The starting design was a 71-residue helical minibinder against a bacterial RNA 2-O ribose methyltransferase substrate binding domain-containing protein.

Starting design: PDYFAEGVNDDELESMSFDQLFDLFNEVSDKFGRLIAELKAAGAEAEIRELEAQYAEAFRKRALEILKFFQ

Target: MRRQREREGAVLVEGVRAVSEALDAGAAPSFAVVSPRLSGSRSGQGLLEELERRVEVVKVTDAEMEEIGATDQPQGVVMVCRQPTPELEALPSSGRLVVLDAVQDPGNVGTLIRSAVAFALDGVVCLDGTVDPWGAKVVRASAGAAFRIPIWSAGIGEALDALTAREASVLVASAEGRRPSEVMSGRDGLSALVLGNEGAGVRGEVRSIAHGTVAIPMPGAVDSLNVGVAGSILMYEWVRCGT

In silico complex, binder last:
């Protein structure tokens, strides 16, 4: 049975890549836990050496590590960090934000965060109903990229008020939207791309303040794409159209 | 000597909140810092090894309890 309340101030980072990325991004580690499996690869050996220089390391057995981790394939390392918690007042006055409206699958959220980092977006805003971006599964799915970009979690009203106050241009990803080249060519001010719930799509509250809709043209035989895939394609188009 | 004799037993650790465990974690770390400095200044090599061993076990117990909150 999971103890819930207090971990909101802390993040568990699992795996060699995610831990390495978090350290490189300047995460603030409290401690790391390692098992002999970590030393079974060159990348794991290198990470162990770095961890021993930078953070207090607890050594456990591989069996103990299996009880700790959230994944099926433990790599022999986890790290506990302080969770970054930027305030909505820190939203930028210009740039590109991706907004996640009740996106519930940890894999989708992790993919979207990693894509946002890869395309040098300025932040991720998680609306209520979105899975915790700092949950271990999301952080691992992002391969630690979550530490490289500002991530806000906010109620839908607060987030929309903050975007409206900054005069953000808001686009909603929707199957009936326009082509990216038609709606994503502007570069001034703050812009937001909203991606919706896997089943229900983007909520009416967001649509009511949106400046338009955008879609990926799909001439083939399928009606929709996974939101992680669609969002990643749209982010690429977004940056390409603005250059 | 038992350097962490005033520590919390296993049953108490299992009942603590996340914040209580982190507070205890910091207390153990702070105590270690003070004691290791005194022992190094005194050149007390055997005592340093014993302190380090006791610290590692105390630290390990608290870290493992903290990690249960992520399960």
């Amino acid at each position: 049975m999971r103890r819930q309340r207090e971990r909101e101030g802390a993040v568990l980072v699992e795996g060699v890549r995610a831990v390495s990325e978090a350290l490189d991004a300047g995460a603030a580690p409290s401690f790391a836990v390692v098992s002999p499996r970590l030393s079974g690869s060159r990348s794991g050996q290198g990470l162990l050496e770095e961890l021993e220089r930078r953070v207090e390391v607890v050594k456990v057995t591989d069996a103990e590590m299996e009880e700790i981790g959230a994944t099926d394939q433990p790599q022999g390392v986890v790290m506990v960090c302080r969770q970054p918690t930027p305030e909505l007042e820190a939203l930028p006055s210009s740039g590109r934000l991706v907004v996640l409206d009740a996106v519930q699958d940890p894999g989708n959220v992790g993919t979207l965060i990693r894509s946002a980092v890869a395309f040098a977006l300025d932040g991720v805003v998680c609306l209520d109903g979105t899975v915790d971006p700092w949950g271990a599964k999301v952080v691992r799915a992002s391969a630690g990229a979550a530490f490289r970009i500002p991530i806000w979690s906010a109620g839908i009203g607060e987030a929309l008020d903050a975007l409206t106050a900054r005069e953000a241009s808001v686009l909603v990803a929707s199957a009936e939207g326009r082509r990216p080249s038609e709606v994503m060519s502007g570069r001034d001010g703050l812009s937001a791309l909203v991606l919706g719930n896997e089943g229900a799509g983007v909520r009416g509250e967001v649509r009511s303040i949106a400046h338009g809709t955008v879609a990926i043209p799909m001439p083939g035989a399928v009606d929709s794409l996974n939101v992680g895939v669609a969002g990643s394609i749209l982010m690429y188009e977004w940056v390409r159209c603005g250059t | 000597p038992d350097y962490f004799a005033e520590g919390v037993n296993d049953d108490e650790l299992e009942s603590m909140s996340f914040d209580q465990l982190f507070d205890l974690f910091n207390e153990v770390s702070d105590k270690f810092g003070r004691l290791i400095a005194e022992l190094k200044a005194a050149g007390a090599e055997a005592e340093i090894r014993e302190l380090e061993a006791q610290y590692a076990e105390a630290f390990r117990k608290r870290a493992l309890e903290i990690l249960k909150f992520f399960q």

Helices 2 and 3 lay against the target's strands. Binder Phe25, Phe59, Ala63, Ile66 and Leu67 gathered around target Phe31, while binder Phe18 and Phe70 rested on target Arg7 and Ala10. Binder Tyr55 hydrogen-bonded to target Glu56, and binder Arg60 formed a salt bridge with target Glu64. All structures and outcomes here are computed predictions, plausible but untested by experiment.

Each mutant was made from, and compared with, the working design, meaning the best binder up to that point.

## F18Y+L64V

F18Y+L64V loosened the binder's predicted hold relative to the starting design. Phe18, in helix 2, had lain against target Arg7 and Ala10, and Leu64, in helix 3, had grazed target Val60 and Ile68. The mutant could not be placed reliably, so neither the added hydroxyl nor the shorter side chain could be singled out. Both were dropped.

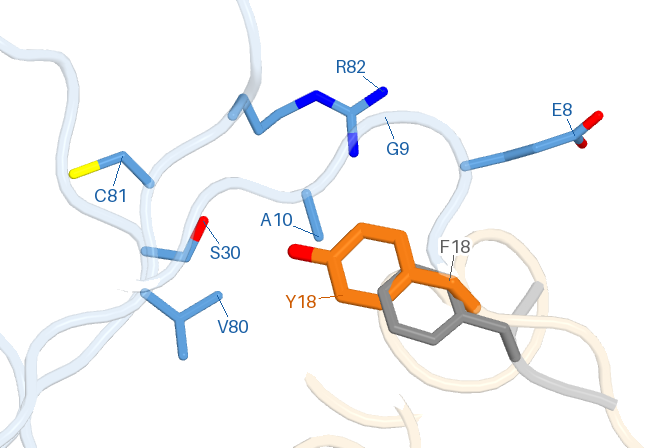
F18Y near target Ala10, Ser30 and Val80, with the old side chain gray, the new one orange and target residues blue. In every panel, a dashed line is a polar contact in that particular model; the text goes by what most predictions agree on, which may be fewer bonds.

## F59Y+Q71Y

Against the working design, F59Y+Q71Y was computed to be about equivalent and was not kept. In the terminal loop, Tyr71 traded a hydrogen bond to the target Glu67 backbone for one to target Glu14, and lay across target Leu12 and Ile68 through Ala70. In helix 3, Tyr59 lost contact with target Phe31, so gains and losses may have cancelled.

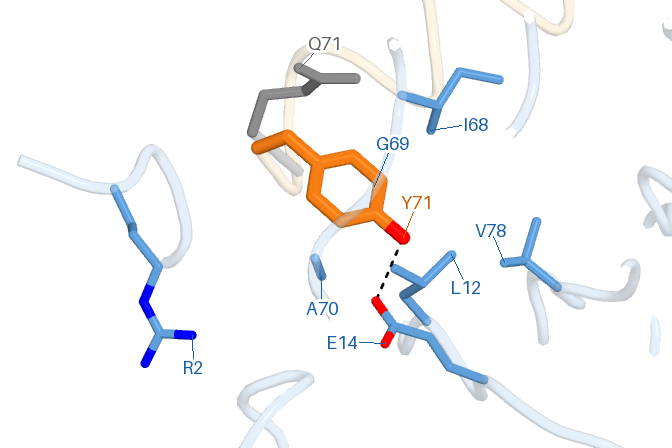
Q71Y with target Leu12, Glu14 and Ile68.

## M16D+F22A

With M16D+F22A, the complex was predicted to form less readily, and the pair was dropped. Removing the ring from helix 2 cost its contact with target Ser30, leaving Ala22 just within reach of target Arg82. Loop residue 16, previously without a steady partner, now brushed target Glu6. Lost packing or the neighboring negative charges could have been responsible.

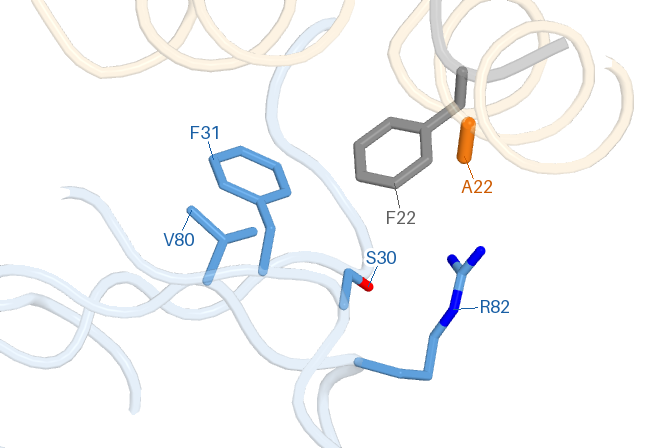
F22A with target Ser30, Phe31 and Arg82.

## F25Y+F69I

In the model, F25Y+F69I left the interface about as strong, and it was not adopted. In helix 2, residue 25 exchanged packing against target Phe31 for a hydrogen bond to the target Ser30 backbone. In helix 3, Ile69 met target Arg7 more fully than phenylalanine had, and binder Phe22 gained target Arg82, without net benefit.

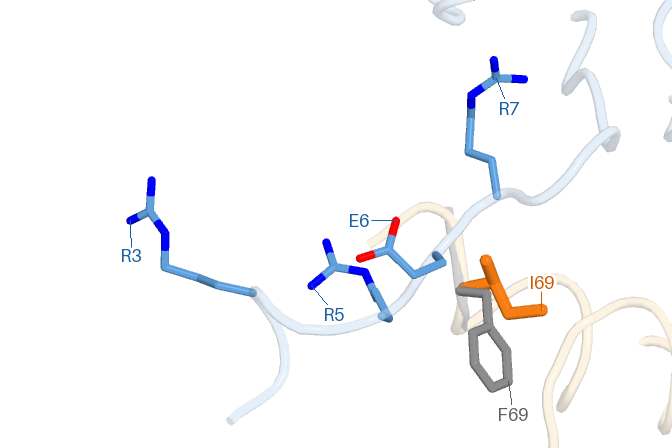
F69I with target Glu6 and Arg7.

## L67I

Predicted affinity with L67I barely departed from the working design, so leucine stayed. This helix 3 position kept target Phe31, Val33 and Ile68 but lost target Val78, while binder Ile66 picked up target Val80. The hydrophobic patch apparently accepted either isomer.

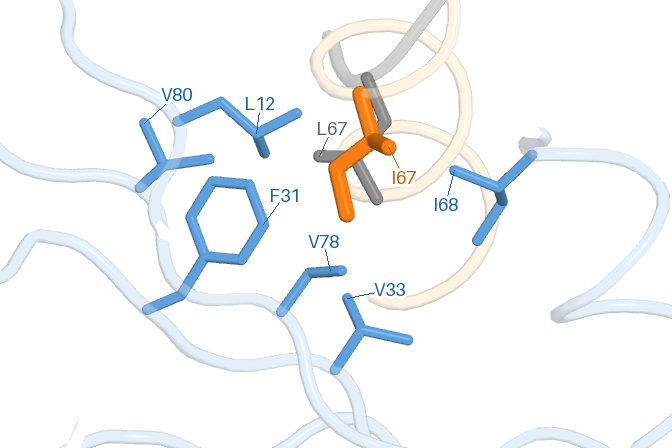
L67I among target Phe31, Val33, Ile68 and Val78.

## L64M

L64M left the modelled hold much as it was and was not retained. The longer methionine settled against target Val60 and Ile68, which leucine had only skimmed, but the closer contact brought no evident advantage.

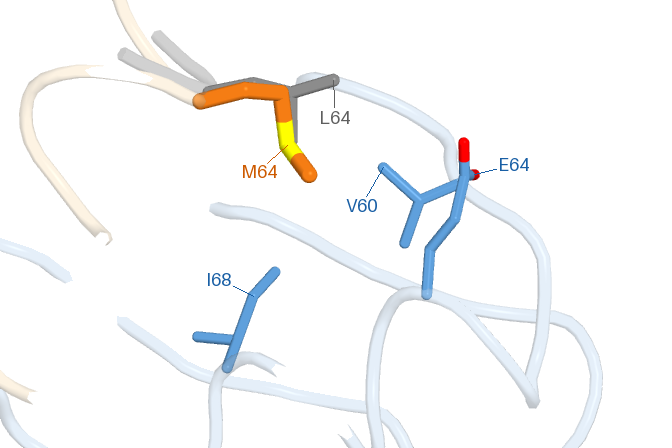
L64M with target Val60, Glu64 and Ile68.

## L24S+Y55H

L24S+Y55H was computed to be better than the working design and replaced it. Residue 24, in helix 2, had no lasting target contact before or after. In helix 3, His55 only grazed target Glu56, giving up tyrosine's hydrogen bond and packing. Binder Ala63 and Leu64 gained packing on target Val58 and Val60, respectively, while binder Leu67 lost target Phe31. Helix 3 may have settled more favorably, though neither mutation could be credited alone.

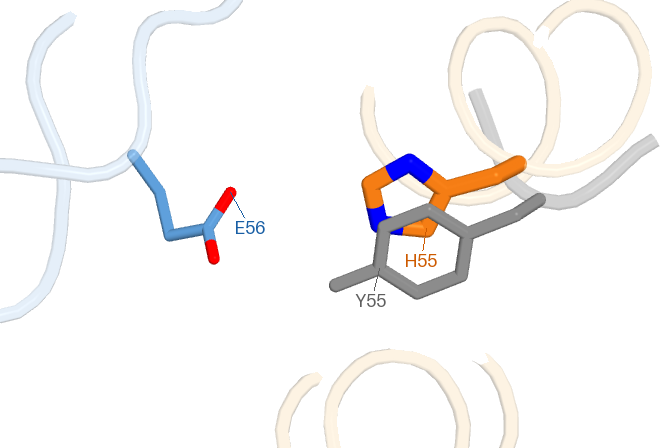
Y55H beside target Glu56.

## F25D+H55N

With F25D+H55N, the complex was expected to form far less readily, and the pair was discarded. Phe25 had leaned on target Phe31, whereas His55 had scarcely reached target Glu56. No dependable pose emerged, but replacing an aromatic contact with a charge was a plausible cause.

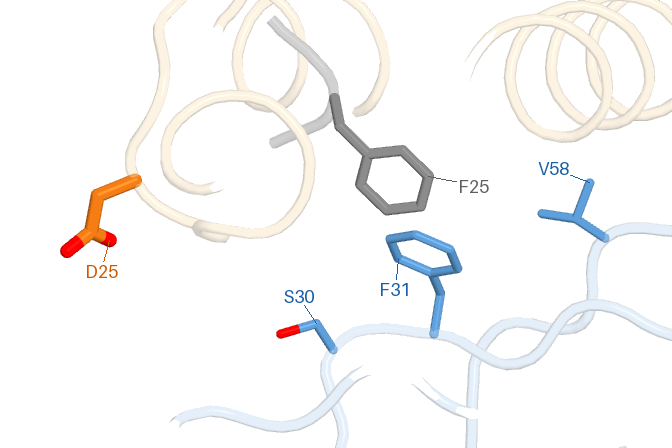
F25D, laid onto the earlier design's pose, with target Ser30, Phe31 and Val58.

## F69S+F70E

The model indicated that F69S+F70E greatly weakened the interface, so it was not kept. At the end of helix 3, Phe70 had nestled among target Arg7, Ala10, Val11, Leu12 and Val80. Glutamate retained only Leu12 of these and formed a salt bridge with target Arg5, while residue 69 moved from target Glu6 to target Arg3. The binder shifted, and its Phe18 lost target Glu6 and Arg7. The salt bridge probably could not replace the ring's broad packing.

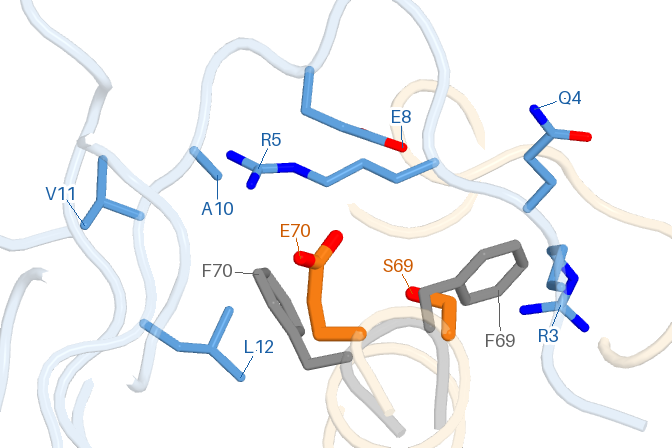
F69S+F70E with target Arg3, Arg5 and Leu12.

## A63L+F69Y

Predicted affinity fell sharply with A63L+F69Y, and the working design stood. Ala63, in helix 3, had sat against target Phe31 and Val58, and Phe69 against target Glu6. Leucine may have been too bulky for alanine's space, but the mutant's pose was uncertain and the tyrosine could have contributed.

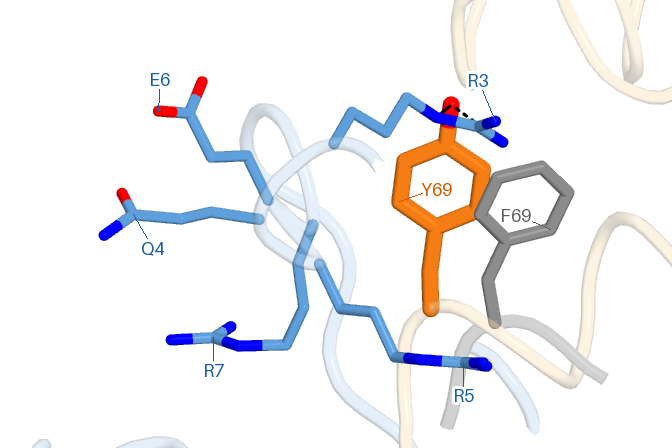
F69Y with target Arg3, Glu6 and Arg7.

## D19K+F22M

D19K+F22M tightened the predicted hold and became the working design. In helix 2, Met22 kept target Phe31 but released target Ser30 and Val80, and residue 19 had no steady target partner in either form. Binder Phe25 gained target Glu56 and Val58, and binder Phe69 gained target Arg3. Flexible methionine may have let the helix seat better, although the charge reversal could also have mattered.

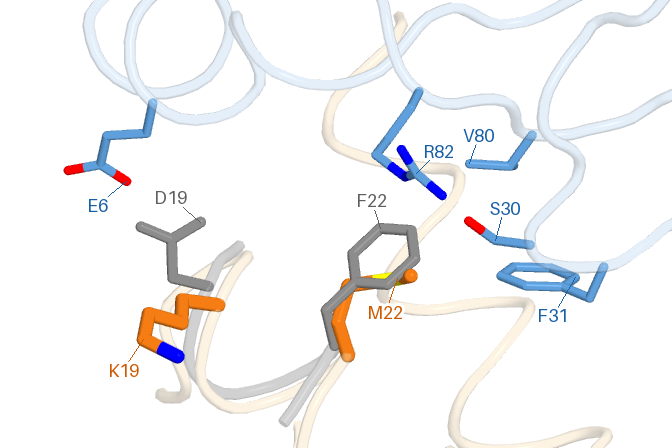
D19K+F22M with target Glu6, Ser30, Phe31 and Val80.

## L64I+I66R

L64I+I66R was computed to be far worse than the working design and was dropped. In helix 3, Ile66 had touched target Phe31; arginine instead paired with target Glu8, close to the positive charge of target Arg5. Residue 64 lost target Ile68, the binder moved, and its Phe25 left target Glu56 and Val58. Putting a charge in the hydrophobic cluster seemed the likelier cause.

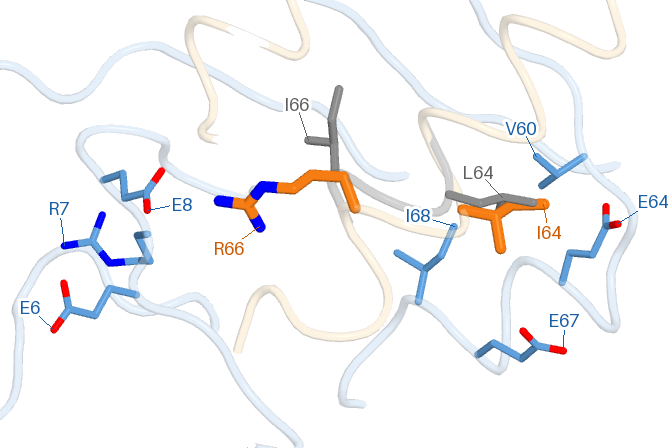
L64I+I66R with target Glu8, Val60, Glu64 and Ile68.

## E14P

With E14P, the complex was predicted to form about as readily, and glutamate stayed. Neither residue made a lasting target contact from this helix 1 position.

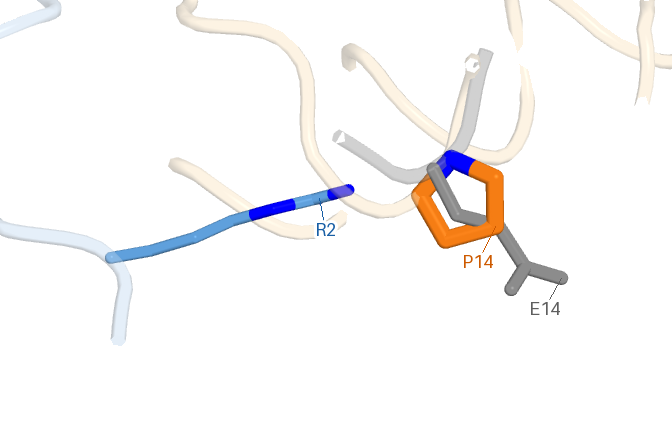
E14P with target Arg2.

## F59Q

In the model, F59Q strengthened the interface, and it joined the working design. Phenylalanine had rested against target Glu56 and Val58; glutamine kept the valine contact and hydrogen-bonded to the glutamate. Binder His55 also gained a hydrogen bond to target Glu56, while binder Phe69 lost target Arg3. An amide probably suited the carboxylate better than a nonpolar ring did.

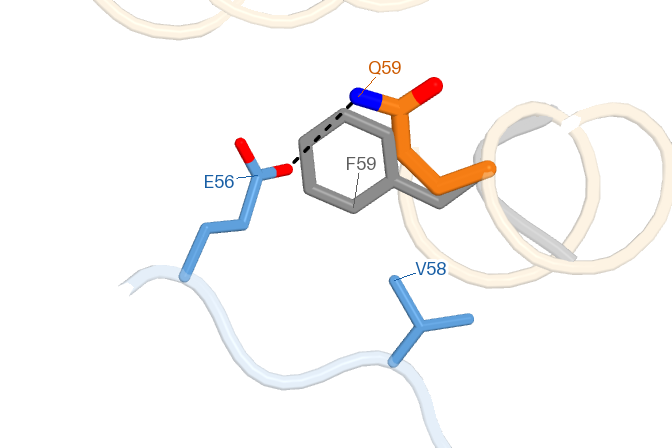
F59Q with target Glu56 and Val58.

## H55Y

Expected affinity with H55Y stayed near that of the working design, which kept histidine. Both side chains hydrogen-bonded to target Glu56, suggesting that either donor served in this background and that histidine had no general advantage.

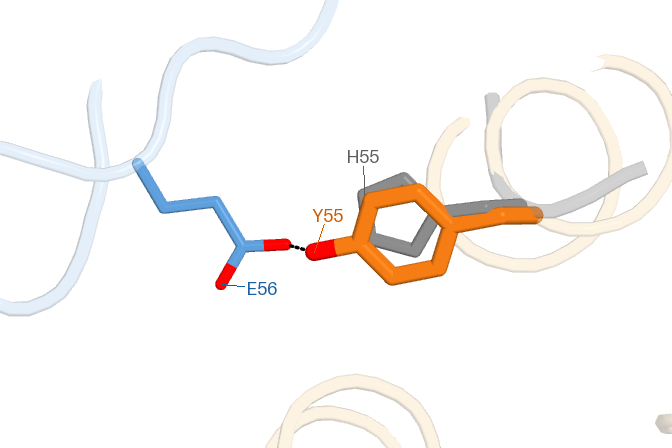
H55Y beside target Glu56.

## L13W

L13W left the predicted hold essentially unchanged and was not adopted. Like leucine, the larger tryptophan found no steady purchase on the target from helix 1.

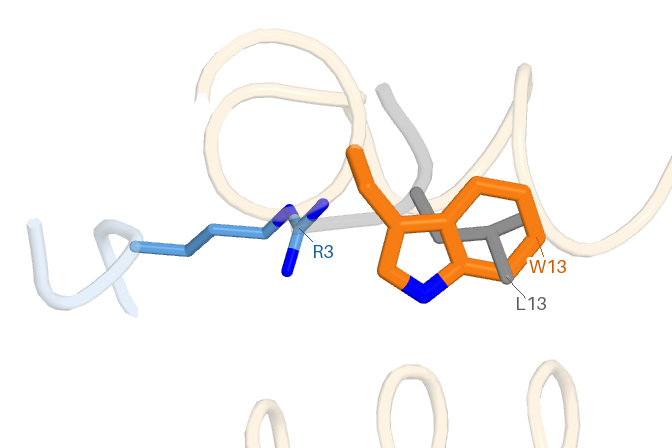
L13W with target Arg3.

## Q20E

Q20E was modelled as roughly equivalent to the working design and was not kept. This helix 2 position had no regular target contact with or without the negative charge.

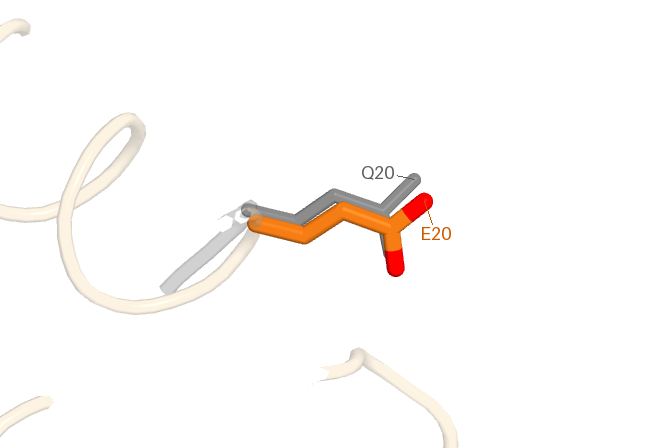
Q20E, with no target residue near enough to draw.

## The resulting design and what the target favored

The best design carried L24S+Y55H, D19K+F22M and F59Q. It was predicted to be far better than the start, with a confidently modelled interface.

Final design: PDYFAEGVNDDELESMSFKQLMDSFNEVSDKFGRLIAELKAAGAEAEIRELEAQHAEAQRKRALEILKFFQ

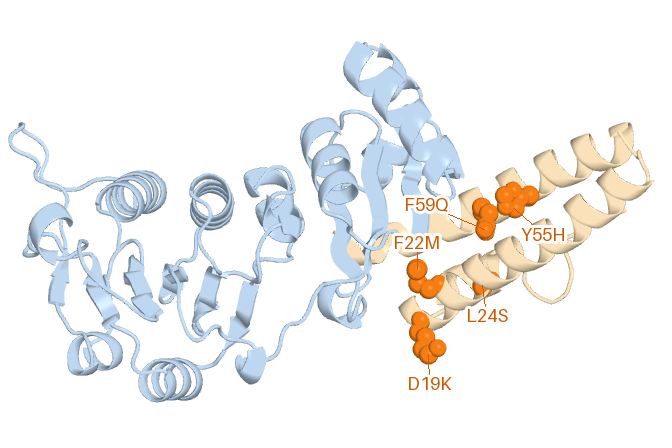
The final complex, with the target pale blue, the binder pale orange and side chains differing from the start as orange spheres.

The predictions favored a hydrophobic cluster around target Phe31, supplied by binder Met22, Phe25, Ala63 and Ile66. Binder Phe18 and Phe70 covered target Arg7 and Ala10, with the second ring extending to target Val11, Leu12 and Val80. Aliphatic side chains suited binder position 64 (leucine or methionine), by target Val60, and position 67 (leucine or isoleucine), by target Val33 and Ile68.

The target's acidic residues favored polar partners. Binder Ser29, His55 and Gln59 hydrogen-bonded to target Glu56, and F59Q was the only gain traced to a single mutation. Binder Arg60, never varied, kept its salt bridge with target Glu64.

The predictions argued against charges at binder positions 25, 66 and 70 and extra bulk at 63, and less strongly against alanine at 22 or tyrosine at 18, although each was tried only alongside another mutation. Single changes away from the interface, at binder positions 13, 14 and 20, offered no predicted gain.